# A minibinder for an SNF2-related protein

The target was an SNF2-related protein from Pseudoflavonifractor phocaeensis, possibly a single domain of it. The binder was a 77-residue miniprotein.

Target sequence: MGKSHEAMLVINQKWLEGCSRILLVIPNADLLHQWTEMLERFYTVPYVVLTSRKEWQIHSTSDHPNAFIQDAIVITTYDFAADNEEAAKVVNWDLTVFEEANALSPVYQEDNKQAKALKRIAGDSFKLLLTGTPIE

Starting binder: MKLLPFGVIHSISSKEAKELIKEYGEPINQMKIEDDITVYLYNAKDKDGKKMYLVVTMKKDDDEGNETIVEAFIFEQ

The site included a target helical face running from His5 to Glu17, the nearby Phe42 and Tyr43, and a strand from Phe126 to Leu130. The binder met it with a four-stranded sheet and an N-terminal loop.

Each round applied one or more swaps to the incumbent, the best binder so far. All structures and binding effects described here were predicted by computation, not measured in a laboratory.

## Round 1: F6I, V8P, I33L and E76S

Binder Phe6 and Val8 lay against target Leu129, with Val8 also reaching Ile135. Binder Ile33 met target His5 and Phe42, and binder Glu76 met target Phe126.

The variant came out behind in the prediction and was dropped. Pro8 lost its hold on the target, while the other replacements kept their partners. That lost hydrophobic contact was a plausible cause, though no swap was tested alone.

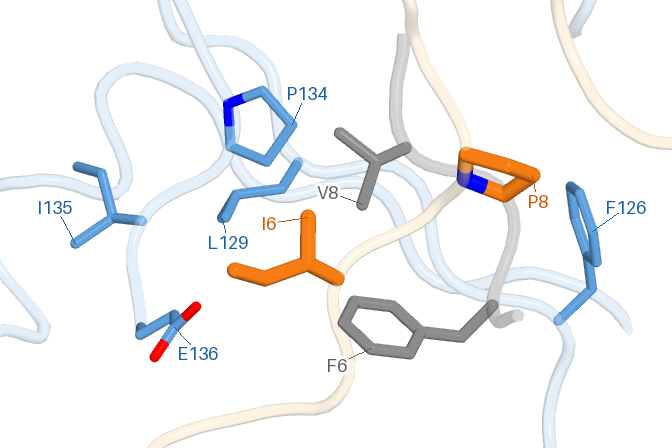
F6I and V8P near target Leu129 and Ile135, with the old binder overlaid on the new pose; old side chains are gray, new ones orange and target residues blue. Each close-up shows one of several predicted models, with close polar atoms joined by dashes; some don't hold up in repeat predictions, and the text doesn't count them.

## Round 2: P5G and I9L

In the binder's loop, Pro5 had no lasting contact. Ile9 touched target Leu130 and formed a backbone hydrogen bond with target Leu129.

The pair was predicted to be advantageous and became the incumbent. Leu9 gave up that bond but reached target Lys3, Ala7, Leu128 and Leu130, while Gly5 grazed target Lys127. Binder Glu76 left target Phe126. Wider packing or a freer backbone may have contributed.

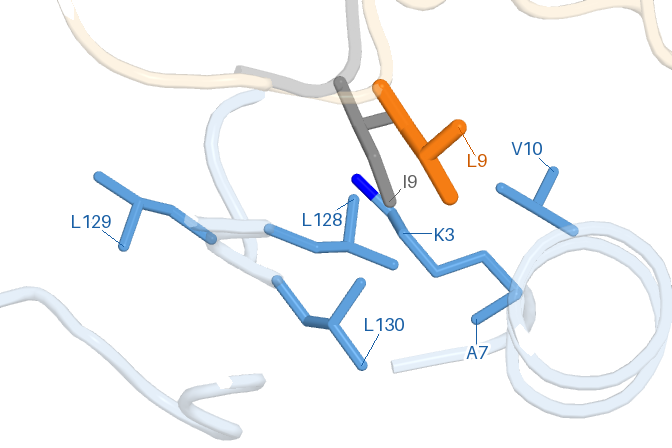
I9L among target Lys3, Ala7, Leu128 and Leu130.

## Round 3: S11P

Binder Ser11, a loop residue, rested against target Ile135.

The swap was predicted to be tolerated, without gain, and the incumbent stood. Pro11 lost the contact, but binder Gly5 gained a backbone bond to target Lys127, and binder Lys51 a salt bridge to target Glu17. These changes may have offset one another.

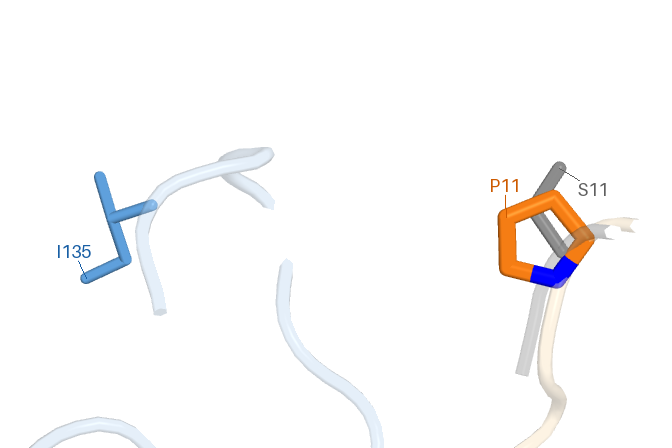
S11P beside target Ile135.

## Round 4: L41D

Binder Leu41, on the second strand, leaned on Leu9 and Gln13 of the target helix.

The variant was predicted to bind far worse and was discarded. No reliable arrangement of the complex emerged. Aspartate probably removed hydrophobic packing and put a charge where it would be costly to shed water.

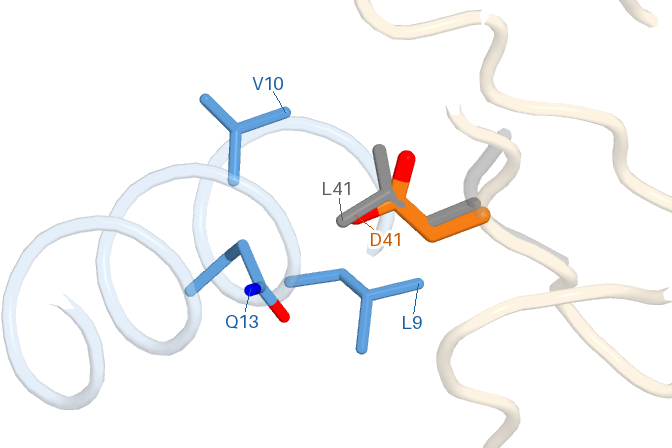
L41D with target Leu9, Val10 and Gln13.

## Round 5: G7A, E19K, K32P and E71R

Binder Gly7 made backbone hydrogen bonds with target Lys127 and Leu129. Binder Glu19 lay off the interface, Lys32 brushed target Phe42, and Glu71 sat against the like-charged target Glu6.

The set came out ahead in the prediction and became the incumbent. Ala7 kept the backbone bonds and added contact with target Phe126. Arg71 formed a salt bridge with target Glu6 and a hydrogen bond to the backbone of target Gly2. Lys19 and Pro32 added no contacts. Turning repulsion into attraction was an appealing explanation, but Ala7 could also have helped.

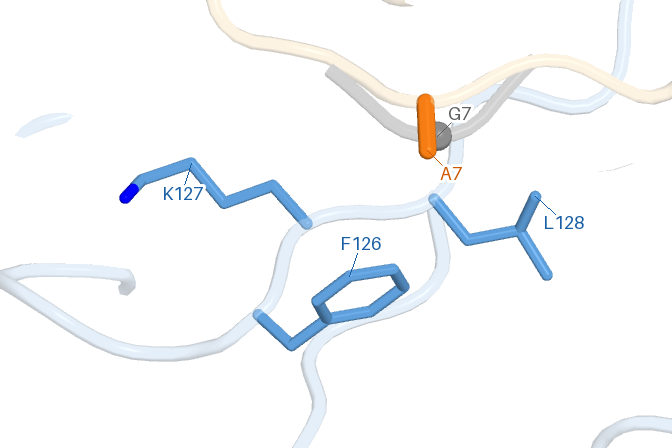
G7A alongside target Phe126, Lys127 and Leu128.

## Round 6: L3V, S11V, L41N and V55R

Binder Leu3 touched target Tyr108, and binder Ser11 skimmed target Ile135. In the sheet, Leu41 covered target Leu9 and Gln13, and Val55 met target Glu6.

The combination was predicted to be severely damaging and was rejected. The complex could not be modelled with confidence. Asparagine at 41 echoed the earlier polar substitution there, although a bulky Arg55 might also have crowded the interface.

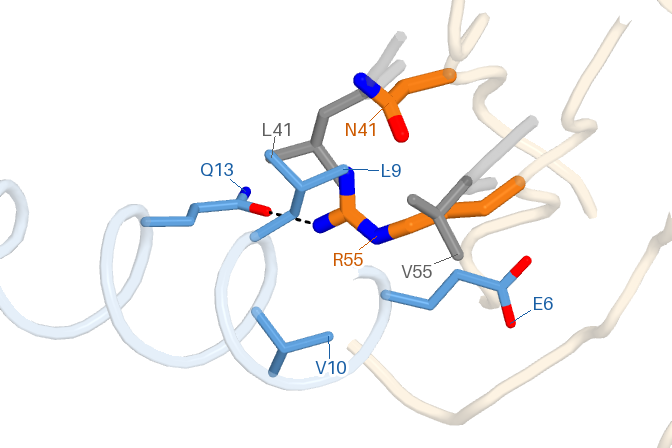
V55R and L41N facing target Glu6, Leu9, Val10 and Gln13.

## Round 7: D61L

Binder Asp61 sat in a loop without any persistent target contact.

The prediction was essentially unchanged, so the incumbent remained. Leu61 found no partner either, which probably explained why the added hydrophobicity earned nothing.

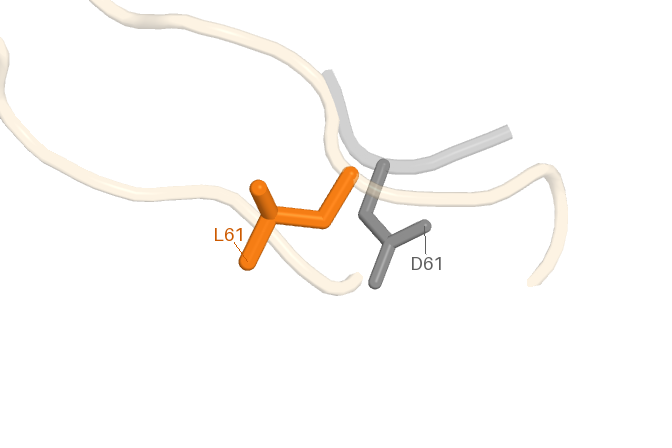
D61L, with no target residue close enough to show.

## Round 8: F75L

Binder Phe75, on the fourth strand, contacted target Val10, Phe126 and Leu128.

Leucine was predicted to bind better, and this variant took over as incumbent. It kept target Val10 and Leu128 but released Phe126, and binder Gln77 lost a backbone hydrogen bond to target Lys14. The contacts did not explain the gain; perhaps the smaller side chain fitted more easily.

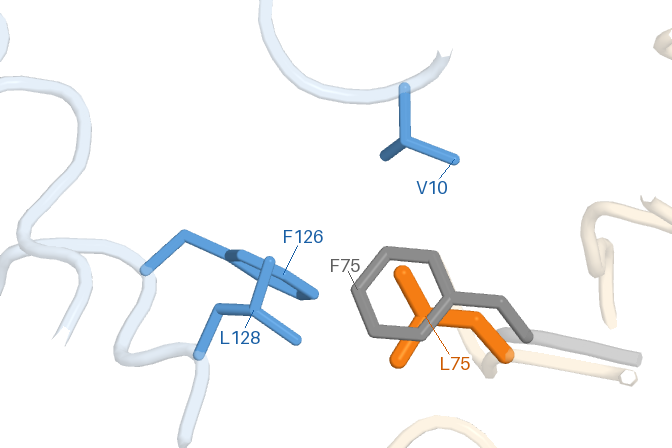
F75L near target Val10, Phe126 and Leu128.

## Round 9: I28T

Binder Ile28, on the first strand, lay against target Gln13.

Threonine came out level in the prediction and was not adopted. It only grazed Gln13, while binder Leu41, Tyr53 and Leu75 picked up packing with target Val10, Glu17 and Phe126, respectively. Close contact from position 28 appeared dispensable.

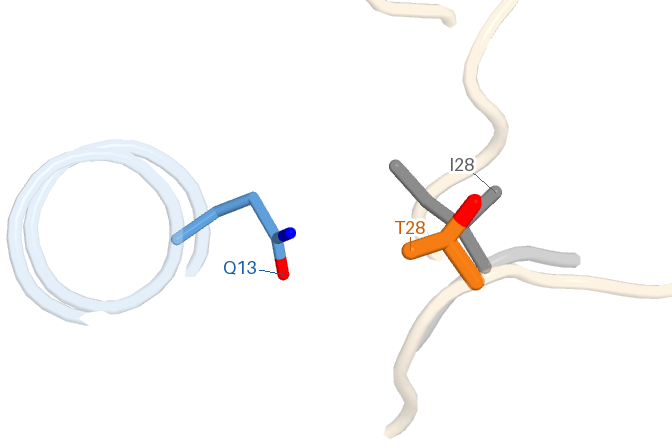
I28T next to target Gln13.

## Round 10: P32S

Binder Pro32, also on the first strand, made glancing contact with target Phe42.

Serine was predicted to be tolerated, leaving the incumbent in place. Its contact was equally faint, suggesting that proline itself had mattered little in round 5.

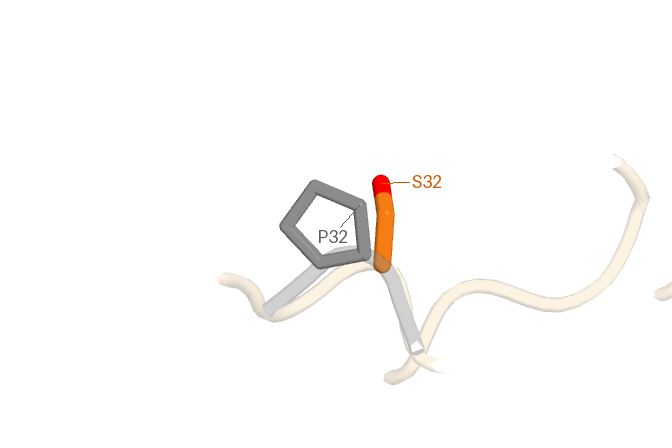
P32S, with no target residue near enough to draw.

## Round 11: L9M

The binder's Leu9 nestled against target Lys3 and Ala7.

Predicted binding hardly moved, and leucine was retained. Methionine kept both partners and also reached target Glu6. Either flexible hydrophobic side chain seemed adequate.

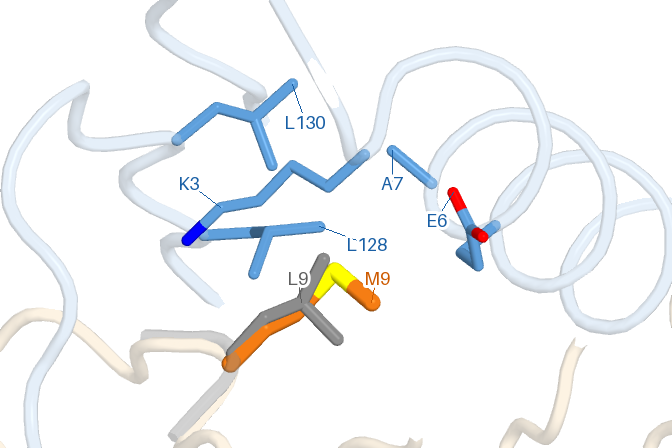
L9M among target Lys3, Glu6, Ala7, Leu128 and Leu130.

## Round 12: V39I

Binder Val39, on the second strand, touched target Glu6 and Leu9.

Isoleucine came out neither ahead nor behind in the prediction, so valine stayed. The longer side chain additionally met target His5. Apparently there was room for an extra carbon but little reward for it.

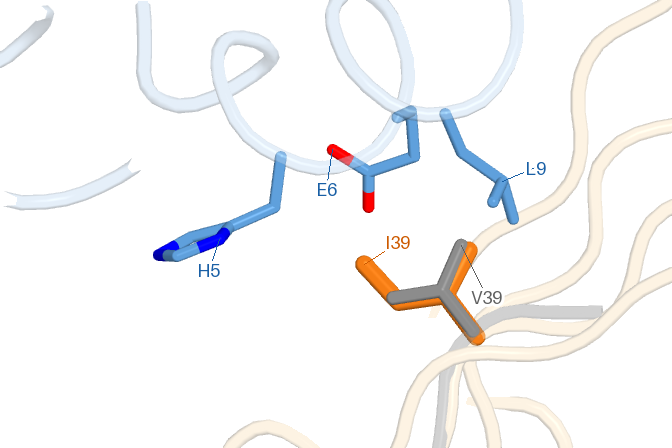
V39I against target His5, Glu6 and Leu9.

## Round 13: A7P

Binder Ala7 touched target Phe126 and paired its backbone with target Lys127 and Leu129.

The swap was predicted to be damaging and was dropped. Pro7 kept the Phe126 contact and the Leu129 bond but lost the bond to Lys127, and binder Phe6 slipped off target Phe98. Proline has no backbone NH to donate, which likely broke the pairing.

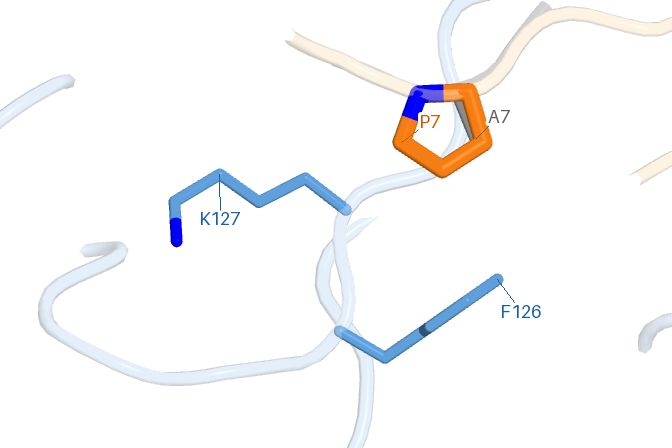
A7P beside target Phe126 and Lys127.

## Round 14: L3Y, G5A, I33V and Y53F

Binder Leu3 contacted target Tyr108 and Ile135, Gly5 brushed target Lys127, and Ile33 met target His5 and Phe42. Binder Tyr53 lay on target Val10 and Gln13 and hydrogen-bonded to Glu17.

The variant was predicted to bind worse, and the incumbent held. Tyr3 and Ala5 disengaged, Val33 kept its partners, and Phe53, lacking a hydroxyl, lost the Glu17 bond. Among other shifts, binder Phe6 left target Phe98 and binder Leu75 left target Leu128. Any of these losses could have contributed.

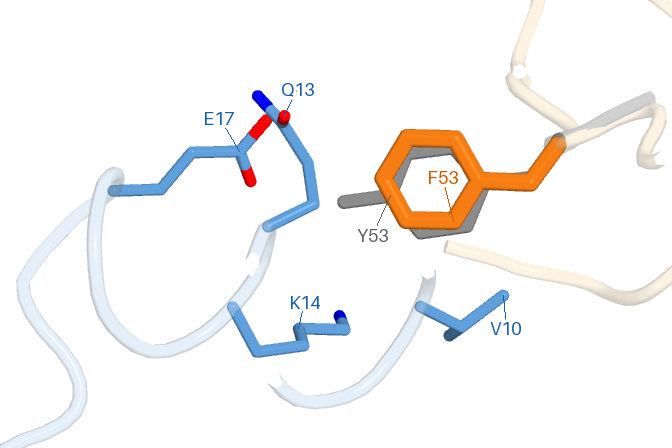
Y53F with target Val10, Gln13, Lys14 and Glu17.

## Round 15: L3E

Binder Leu3, near the chain's start, still rested on target Tyr108 and Ile135.

Glutamate was predicted to be tolerated but brought no gain and was not kept. It made no stable contact, while binder Met1 moved onto target Tyr108 and Leu129. The terminus seemed able to compensate with another hydrophobic residue.

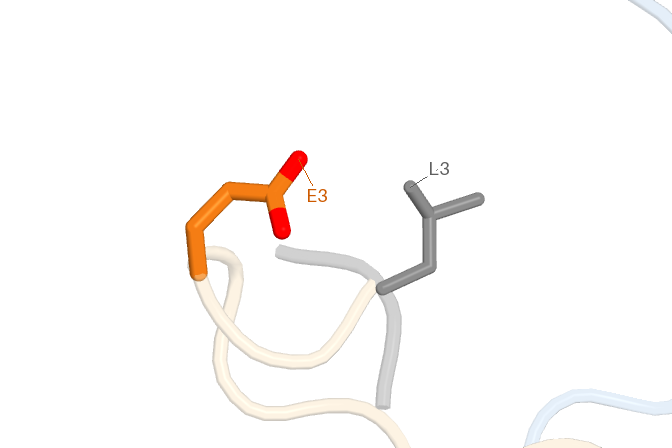
L3E, with the old binder overlaid on the new pose and no target residue within drawing range.

## Round 16: I28H and M31F

On the binder's first strand, Ile28 touched target Gln13, and Met31 lay against target Phe42 and Tyr43.

The pair came out far behind in the prediction and was rejected. Yet His28 hydrogen-bonded to Gln13, Phe31 kept both aromatic partners, and packing increased elsewhere. The contacts left the decline unexplained, though a rigid ring may have fitted poorly where methionine could bend.

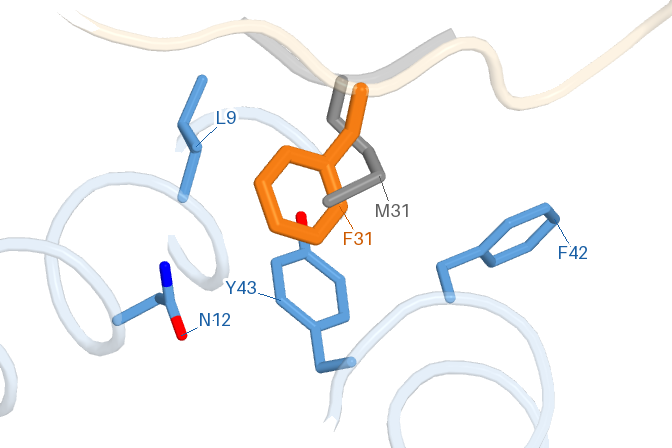
M31F near target Leu9, Asn12, Phe42 and Tyr43.

## Round 17: M31Y and T57K

Binder Met31 contacted target Phe42 and Tyr43, while Thr57, on the third strand, hydrogen-bonded to target Glu6.

This variant was predicted to bind much worse and was discarded. Tyr31 added contact with target Leu9 and a hydrogen bond to target Asn12. Lys57, despite its complementary charge, scarcely reached Glu6, and binder Arg71 lost its packing there. Disruption around Glu6, the ring at 31, or both could have been responsible.

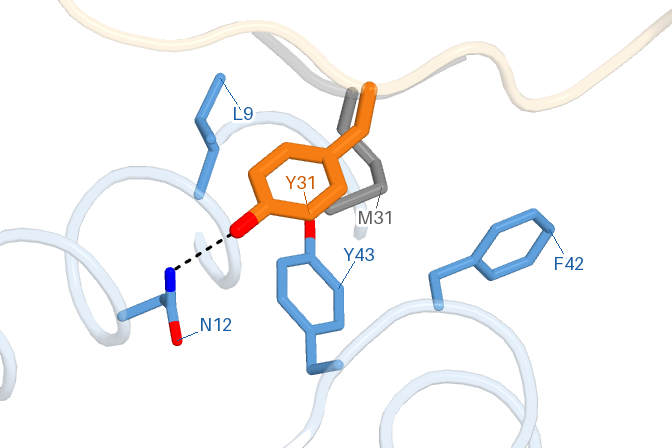
M31Y among target Leu9, Asn12, Phe42 and Tyr43.

## Round 18: A7S, H10R, I28L and L75V

Binder Ala7 paired with the target strand and touched its Phe126, while binder His10 skimmed target Ile135. Binder Ile28 met target Gln13, and Leu75 met target Val10 and Leu128.

The set came out about even in the prediction and was not adopted. Ser7 preserved the pairing and packing, Arg10 disengaged, Leu28 grazed Gln13, and Val75 kept only Val10. Binder Leu9 gained a backbone hydrogen bond to target Lys3. Small gains and losses may have cancelled.

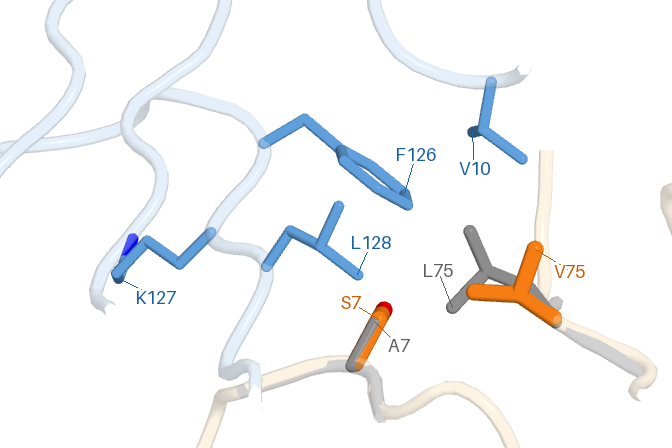
A7S and L75V with target Val10, Phe126, Lys127 and Leu128.

## The resulting design

The best design was the incumbent from round 8, carrying P5G, G7A, I9L, E19K, K32P, E71R and F75L. It was predicted to bind far better than the starting binder, with a confidently modelled interface.

Final binder: MKLLGFAVLHSISSKEAKKLIKEYGEPINQMPIEDDITVYLYNAKDKDGKKMYLVVTMKKDDDEGNETIVRAFILEQ

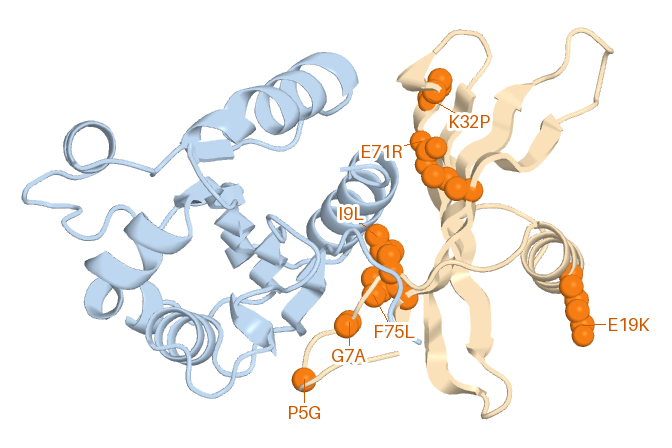
The final complex, with the target pale blue, the binder pale orange and side chains changed from the start as orange spheres.

## What this target wants from a binder

Along the target strand, the predictions favored a small residue at binder position 7 whose backbone could pair with target Lys127 and Leu129. Hydrophobic neighbors flanked it: Phe6 reached target Phe98, Val107 and Leu129, Val8 covered Leu129, and leucine or methionine suited position 9.

Against the target helix, they favored leucine at binder position 41, valine or isoleucine at 39, and leucine over phenylalanine at 75. The best design also placed Thr57 and Arg71 around target Glu6, Tyr53 by target Glu17, and Met31 against target Phe42 and Tyr43, though these were changed only in combinations.

The predictions argued against proline at 7 and aspartate at 41. Less certainly, they disfavored asparagine at 41, proline at 8 and aromatic rings at 31. Single swaps at binder positions 3, 11, 28, 32 and 61 made little difference, and extra contacts alone did not ensure better predicted binding.